The surface of septicolysin that this binder covers is built mostly from helices. It brings together stretches from near both ends of the bacterial protein's chain, and it mixes charged side chains with hydrophobic ones. The binder is a helical miniprotein of 90 residues. Each variant is compared with the reference, the best design up to that point. All structures and all shifts in binding described here come from computation, and none has been checked by experiment.

The target sequence is: MKLAEALLLRADLQKKLASLKERIAQSAVVQQGDKPHEDPNKLLSEAAGVLDQLEKLLFQINEANLQHKLKDGRPLTKALAQRDALAMRHSVLEAAIGGAKKPPERYGLKEIKWVAKVNVQKLQKQADDLSKQLRVLNGAIQEANWKIEL

The starting binder, which is the first reference, is: GLSELLDAALEYLGFKSGEEMAEFAELIEESLDEVNEEAEAAGHESASETVEESSARLARVLIRATLRFARRHGKDTGPFLAAVRRIQAQ

Predicted complex (target, then binder):
Amino acid sequence: MKLAEALLLRADLQKKLASLKERIAQSAVVQQGDKPHEDPNKLLSEAAGVLDQLEKLLFQINEANLQHKLKDGRPLTKALAQRDALAMRHSVLEAAIGGAKKPPERYGLKEIKWVAKVNVQKLQKQADDLSKQLRVLNGAIQEANWKIEL
Amino acid sequence: GLSELLDAALEYLGFKSGEEMAEFAELIEESLDEVNEEAEAAGHESASETVEESSARLARVLIRATLRFARRHGKDTGPFLAAVRRIQAQ
Repeated sequence: MKLAEALLLRADLQKKLASLKERIAQSAVVQQGDKPHEDPNKLLSEAAGVLDQLEKLLFQINEANLQHKLKDGRPLTKALAQRDALAMRHSVLEAAIGGAKKPPERYGLKEIKWVAKVNVQKLQKQADDLSKQLRVLNGAIQEANWKIEL
Repeated sequence: GLSELLDAALEYLGFKSGEEMAEFAELIEESLDEVNEEAEAAGHESASETVEESSARLARVLIRATLRFARRHGKDTGPFLAAVRRIQAQ
């Protein structure tokens, strides 16, 4: 099984679990005299099976991440951390840019201006550069995921 | 199986860059959401799902994403569809 297949299966199990949790919550109580649409105890049993599969799969994925490298020799775990950090840095820049774009407020016929305390054009260029770096790094990680065997 | 189908898809697609691989991964996620929504709407979630049924659903995800990528990039889908038929006939 390739690491990419394992990640796809993990995503599927997580969505199945989310659906089961919602269905359990909907079926756990009914109005007096009603029946639930589904047996909540059967759903709990299904969820336990999904959780057992997910536990095994999460271990296999973590083990694979520890054992493998990108083409450039960078450990996969380091590359994953760098991708997360780039996404967070980009998010901080987007927050600053978004905050600086407030429109003027009007009080009667008088306009009160907002004063930018950051250089929006410089920050936008930095955000665009981080977006490019993020896409390149994510591409390298995805390439590794398609080639690694568990 | 799903492993054979994945290998066939990767060989057929012949990614030229990490950006193409990332685009394909996004199409996989998008297709997964769609297939799971379709299965939920059809009531499949209320029946016991075997490992074979999960693999079949994931195979549909992979085929859908591969065909979407191929269409976007102007690739002839005939060779891939032939490979799918060969793998599924086993």

The starting binder cannot be placed on the target with confidence, so its residues have no dependable contacts.

Swap in S3->Y, in the first helix, and the binder ends up weaker in prediction. A small hydroxyl side chain gives way to a bulky phenol, but neither version docks reliably enough for contacts to explain the loss.

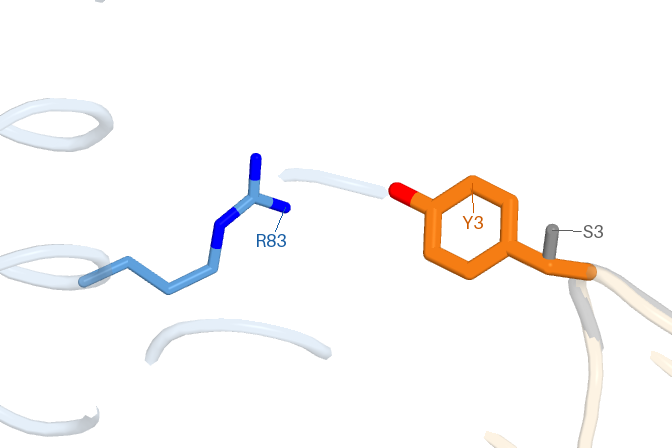
S3->Y is shown near target R83, with the old binder laid onto the new pose, the old side chain gray, the new one orange and the target blue. These views use one predicted model apiece and draw its polar contacts as dashes; only those that persist from model to model count as bonds in the text.

In the E19->L variant, predicted recognition of the target is about the same. The second helix trades a negative charge for a hydrophobic group, the placement stays uncertain, and the replacement is not kept.

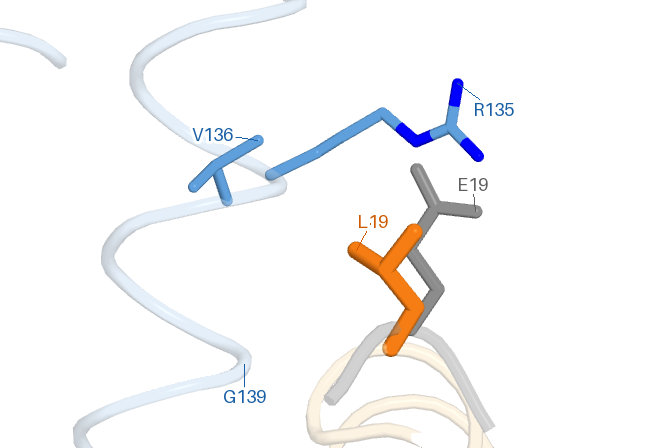
E19->L is shown with target R135, V136 and G139.

For the binder in complex with the target, G18->T with R57->N is predicted to reduce affinity. The second helix gains a branched side chain and the third loses a positive charge. With no dependable pose, contacts implicate neither.

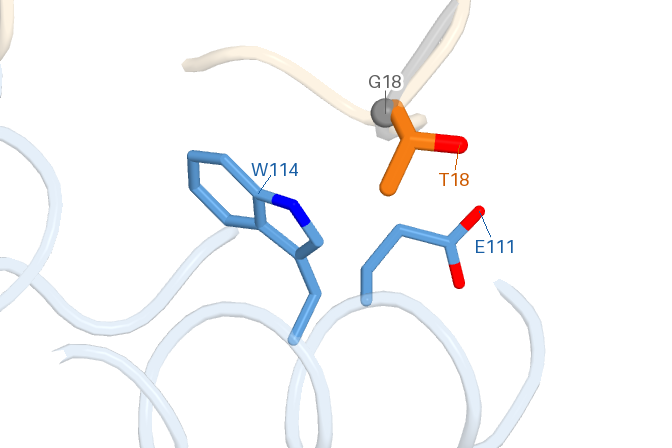
G18->T appears in an overlay of the two binders, with target E111 and W114.

Following G18->Q and R57->H, the binder is expected to hold the target less tightly. The same positions now carry an amide and an imidazole. The docking is again unresolved, and the two effects cannot be separated.

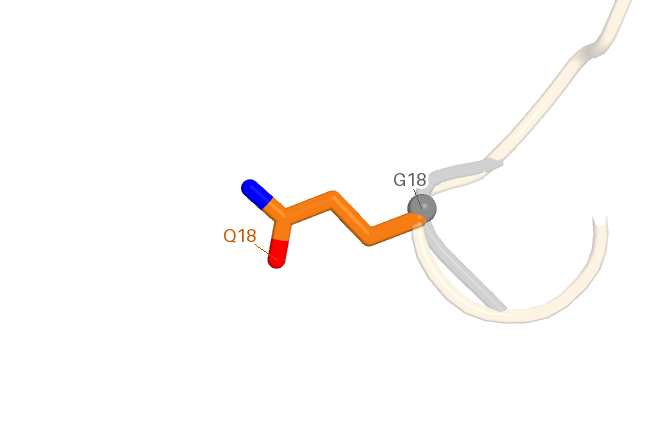
G18->Q appears in an overlay, with no target residue near enough to draw.

For the G18->S variant, the computed strength of binding shrinks. Even a small side chain in place of this glycine is unfavorable, although the uncertain pose does not show why.

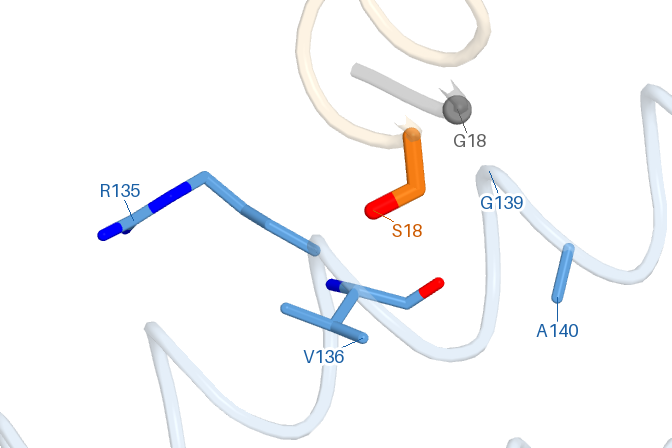
G18->S is shown with target R135, V136, G139 and A140.

Swap in M21->L, in the second helix, and the modelled binding ends up weaker. Both residues are hydrophobic, so leucine's shorter, branched shape may be responsible, but there are no trustworthy contacts to test that idea.

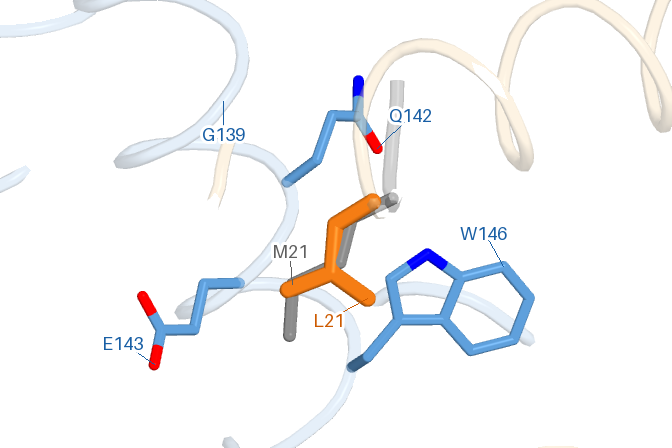
M21->L is shown with target G139, Q142, E143 and W146.

In the L32->A variant, predicted recognition is poorer. Alanine suits a helix well, which suggests that the cost lies in the hydrophobic bulk removed from the second helix. The binder still has no settled position.

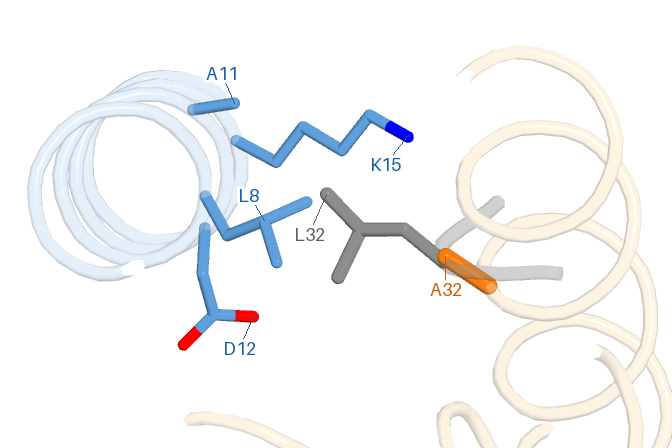
L32->A is shown with target L8, A11, D12 and K15.

In the modelled complex, G18->T alone is an affinity-reducing change. Threonine is thus unfavorable even with the binder's R57 retained. Every variant that replaces this glycine has fared worse, perhaps for lack of room or backbone freedom, though none docks clearly.

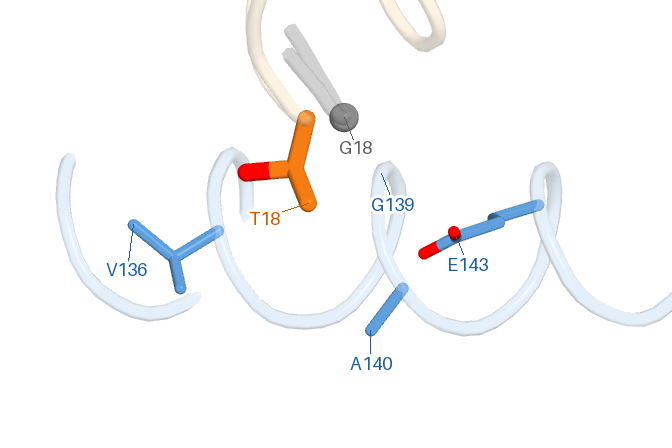
G18->T is shown with target V136, G139, A140 and E143.

Following D7->W and E45->Q, the binder is predicted to bind less tightly. The pair removes negative charges from the first helix and from the loop between the second and third. No reliable pose is available to apportion the loss.

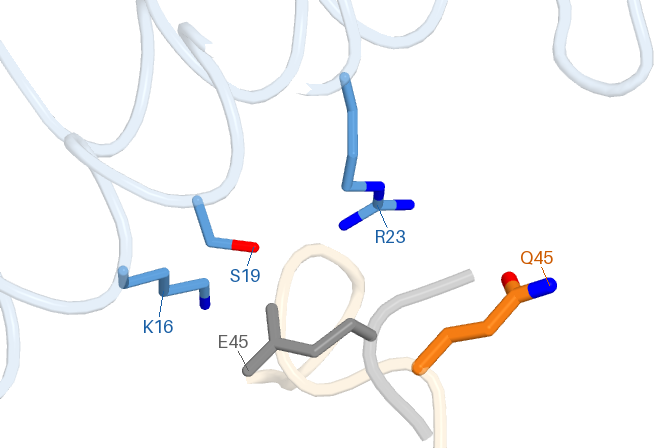
E45->Q is shown with target K16, S19 and R23.

For the variant combining L2->N and L32->A, the expected strength of binding falls. The first and second helices each lose a leucine, and the docking remains ambiguous. Since L32->A is unfavorable alone, little can be concluded about position 2.

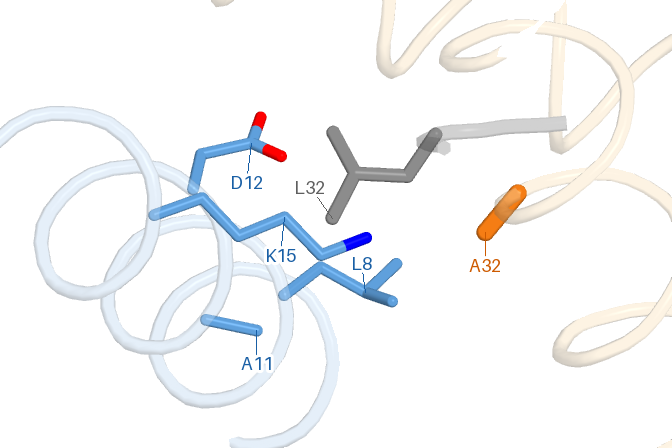
L32->A is shown in this paired variant with target L8, A11, D12 and K15.

Swap in D7->W by itself and the result is a weaker predicted binder. Exchanging this small acid for a large indole therefore has a cost of its own, though no dependable contacts account for it. The starting design is still the reference.

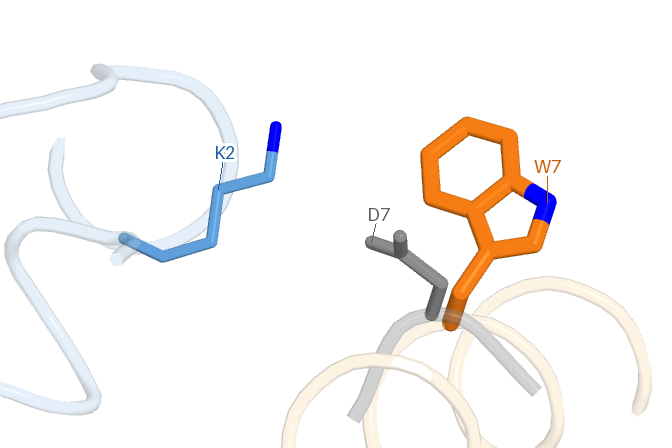
D7->W is shown with target K2.

In the N36->S variant, computed recognition of the target is better. The binder now takes a well-defined position, in which S36, on the second helix, only grazes target K15. So slight a contact hardly explains the gain, and one possibility is that the larger asparagine hinders the helix from seating. This variant becomes the reference.

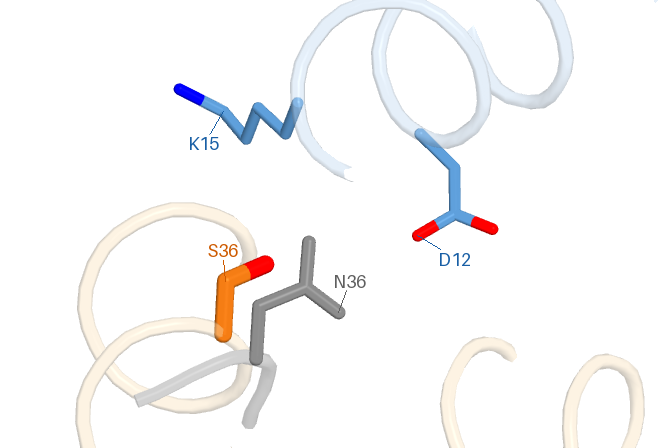
N36->S is shown with target D12 and K15.

For the binder in complex with the target, L6->F is predicted to enhance affinity. Leucine at this first-helix position rests against target E5 and W146. Phenylalanine keeps both contacts and also reaches target L8. Its broad ring probably fills more of the space where the two distant stretches of the target chain meet, burying more nonpolar surface. F6 is carried forward with S36.

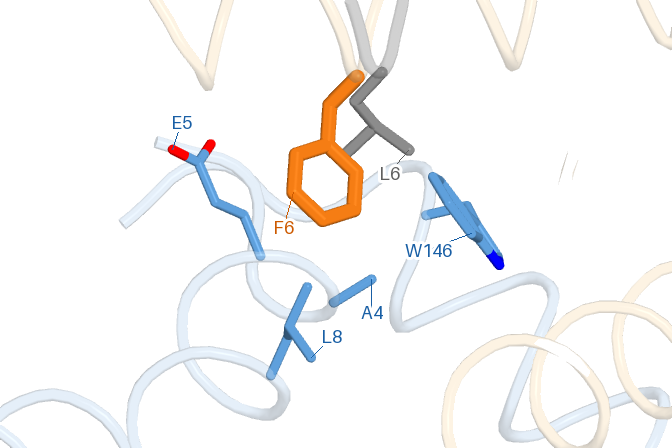
L6->F is shown with target A4, E5, L8 and W146.

Following L32->M, the binder is expected to grip the target less tightly. Leucine lies against target A11, D12 and K15, and methionine keeps these neighbors while adding L8. Elsewhere, binder E45 gains a salt bridge to target R23, and binder I28 loses contact with target W146. The added contacts do not translate into a better result. Taken with the alanine variant, this suggests that the site prefers leucine's compact, branched bulk to either a stub or a flexible chain. L32 stays.

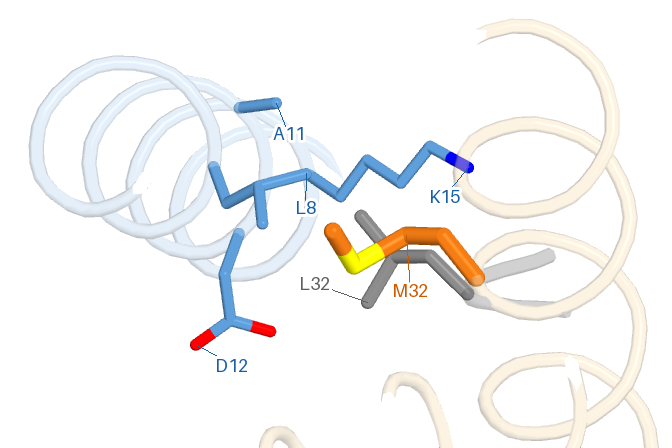
L32->M is shown with target L8, A11, D12 and K15.

For the M21->Y variant, the predicted strength of binding grows greatly. Tyrosine meets the same target residues as methionine, Q142, E143 and W146, while binder I28 loses its contact with W146. The identity of the partners therefore does not explain the gain. A flat, rigid ring may cover this partly polar, partly aromatic patch better than an aliphatic chain does. That would also fit the poorer showing of leucine, although it was tried in an earlier background. Y21 joins the reference.

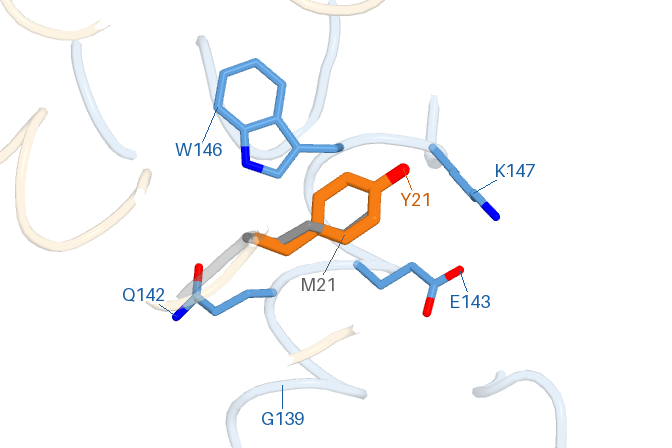
M21->Y is shown with target G139, Q142, E143, W146 and K147.

Swap in S46->I and A47->V together and the binder ends up stronger in the model. The original loop residues only brush the target, S46 at E46 and A47 at K42 and E46. Their replacements lie on a different patch, I46 against target K16 and V47 against K16 and L20. Branched hydrophobic groups plausibly suit both the leucine and the hydrocarbon stem of the lysine.

Binder S54 also gains a hydrogen bond to target K16. Against this, binder L58 leaves target L9, and binder E45 and E49 come near the like charges of target E38 and D12, respectively. Both replacements are carried forward, and the credit belongs to the pair.

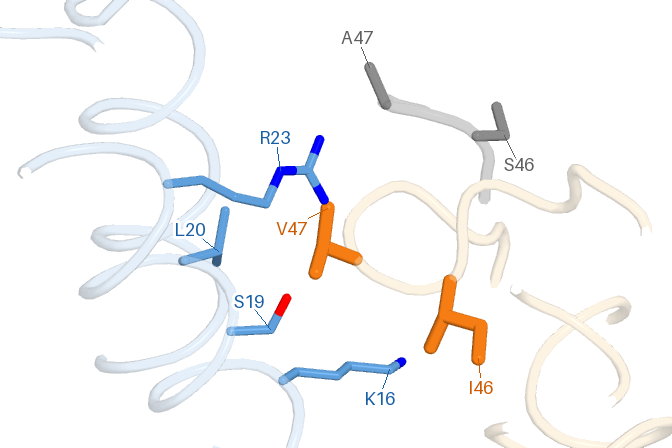
S46->I and A47->V appear in an overlay of the two binders, with target K16, S19, L20 and R23.

In the variant with I28->Y and E45->W, predicted recognition is far poorer. On the second helix, tyrosine touches target L8 just as isoleucine does. In the loop, tryptophan lies against target R23 and E38, removing a likely repulsion from E38 but giving up the salt bridge to R23. Binder A22 gains contact with target Q142, while binder L2, F6 and L32 lose their contacts with target E5, A4 and L8, respectively. These scattered changes suggest that the added bulk shifts the binder on its site, though neither replacement can be singled out. Neither is kept.

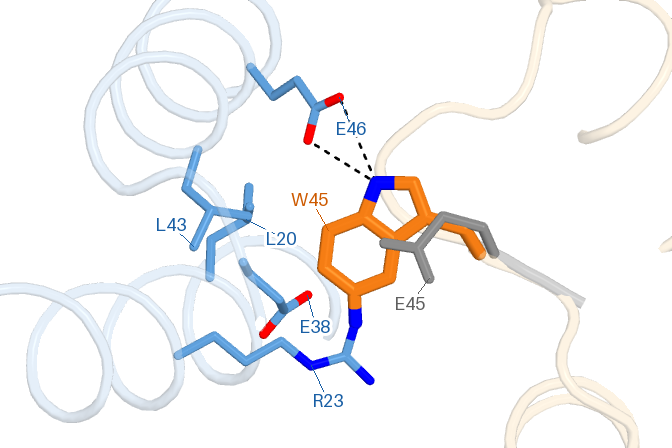
E45->W is shown with target L20, R23, E38, L43 and E46.

The best design of the series carries L6->F, M21->Y, N36->S, S46->I and A47->V. It has a confidently modelled interface and is predicted to bind far better than the start.

Its sequence is: GLSELFDAALEYLGFKSGEEYAEFAELIEESLDEVSEEAEAAGHEIVSETVEESSARLARVLIRATLRFARRHGKDTGPFLAAVRRIQAQ

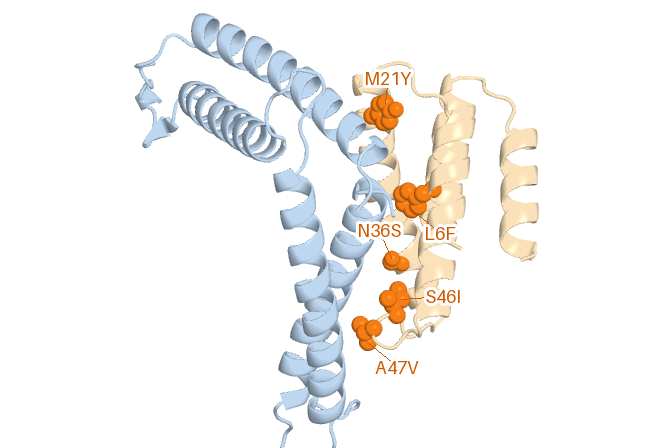
The whole final complex is shown with the target pale blue, the binder pale orange and the side chains that differ from the start as orange spheres.

The predictions favor a binder that covers target W146 and L8 with well-fitted nonpolar side chains. Aromatic rings serve best at binder positions 6 and 21, supported by L10 and F24 against W146 and by I28, L32 and L58 against L8. In the loop, they favor branched hydrophobic residues at positions 46 and 47 together, over target K16 and L20. Polar partners surround this packing in the final model: binder D7, D33, E45, E49 and R57 form salt bridges with target K2, K15, R23, K16 and D12, respectively, and binder S3 and S54 make hydrogen bonds to target E5 and K16.

The predictions also favor a small serine at binder position 36 and, in the uncertainly docked starting background, glycine at 18. They weigh against shortening L32 or making it more flexible, against large aromatic rings in place of the polar S3 or D7, and against enlarging positions 28 and 45 together. Added bulk appears useful where it fits the target's nonpolar surface and leaves the surrounding polar partners in place.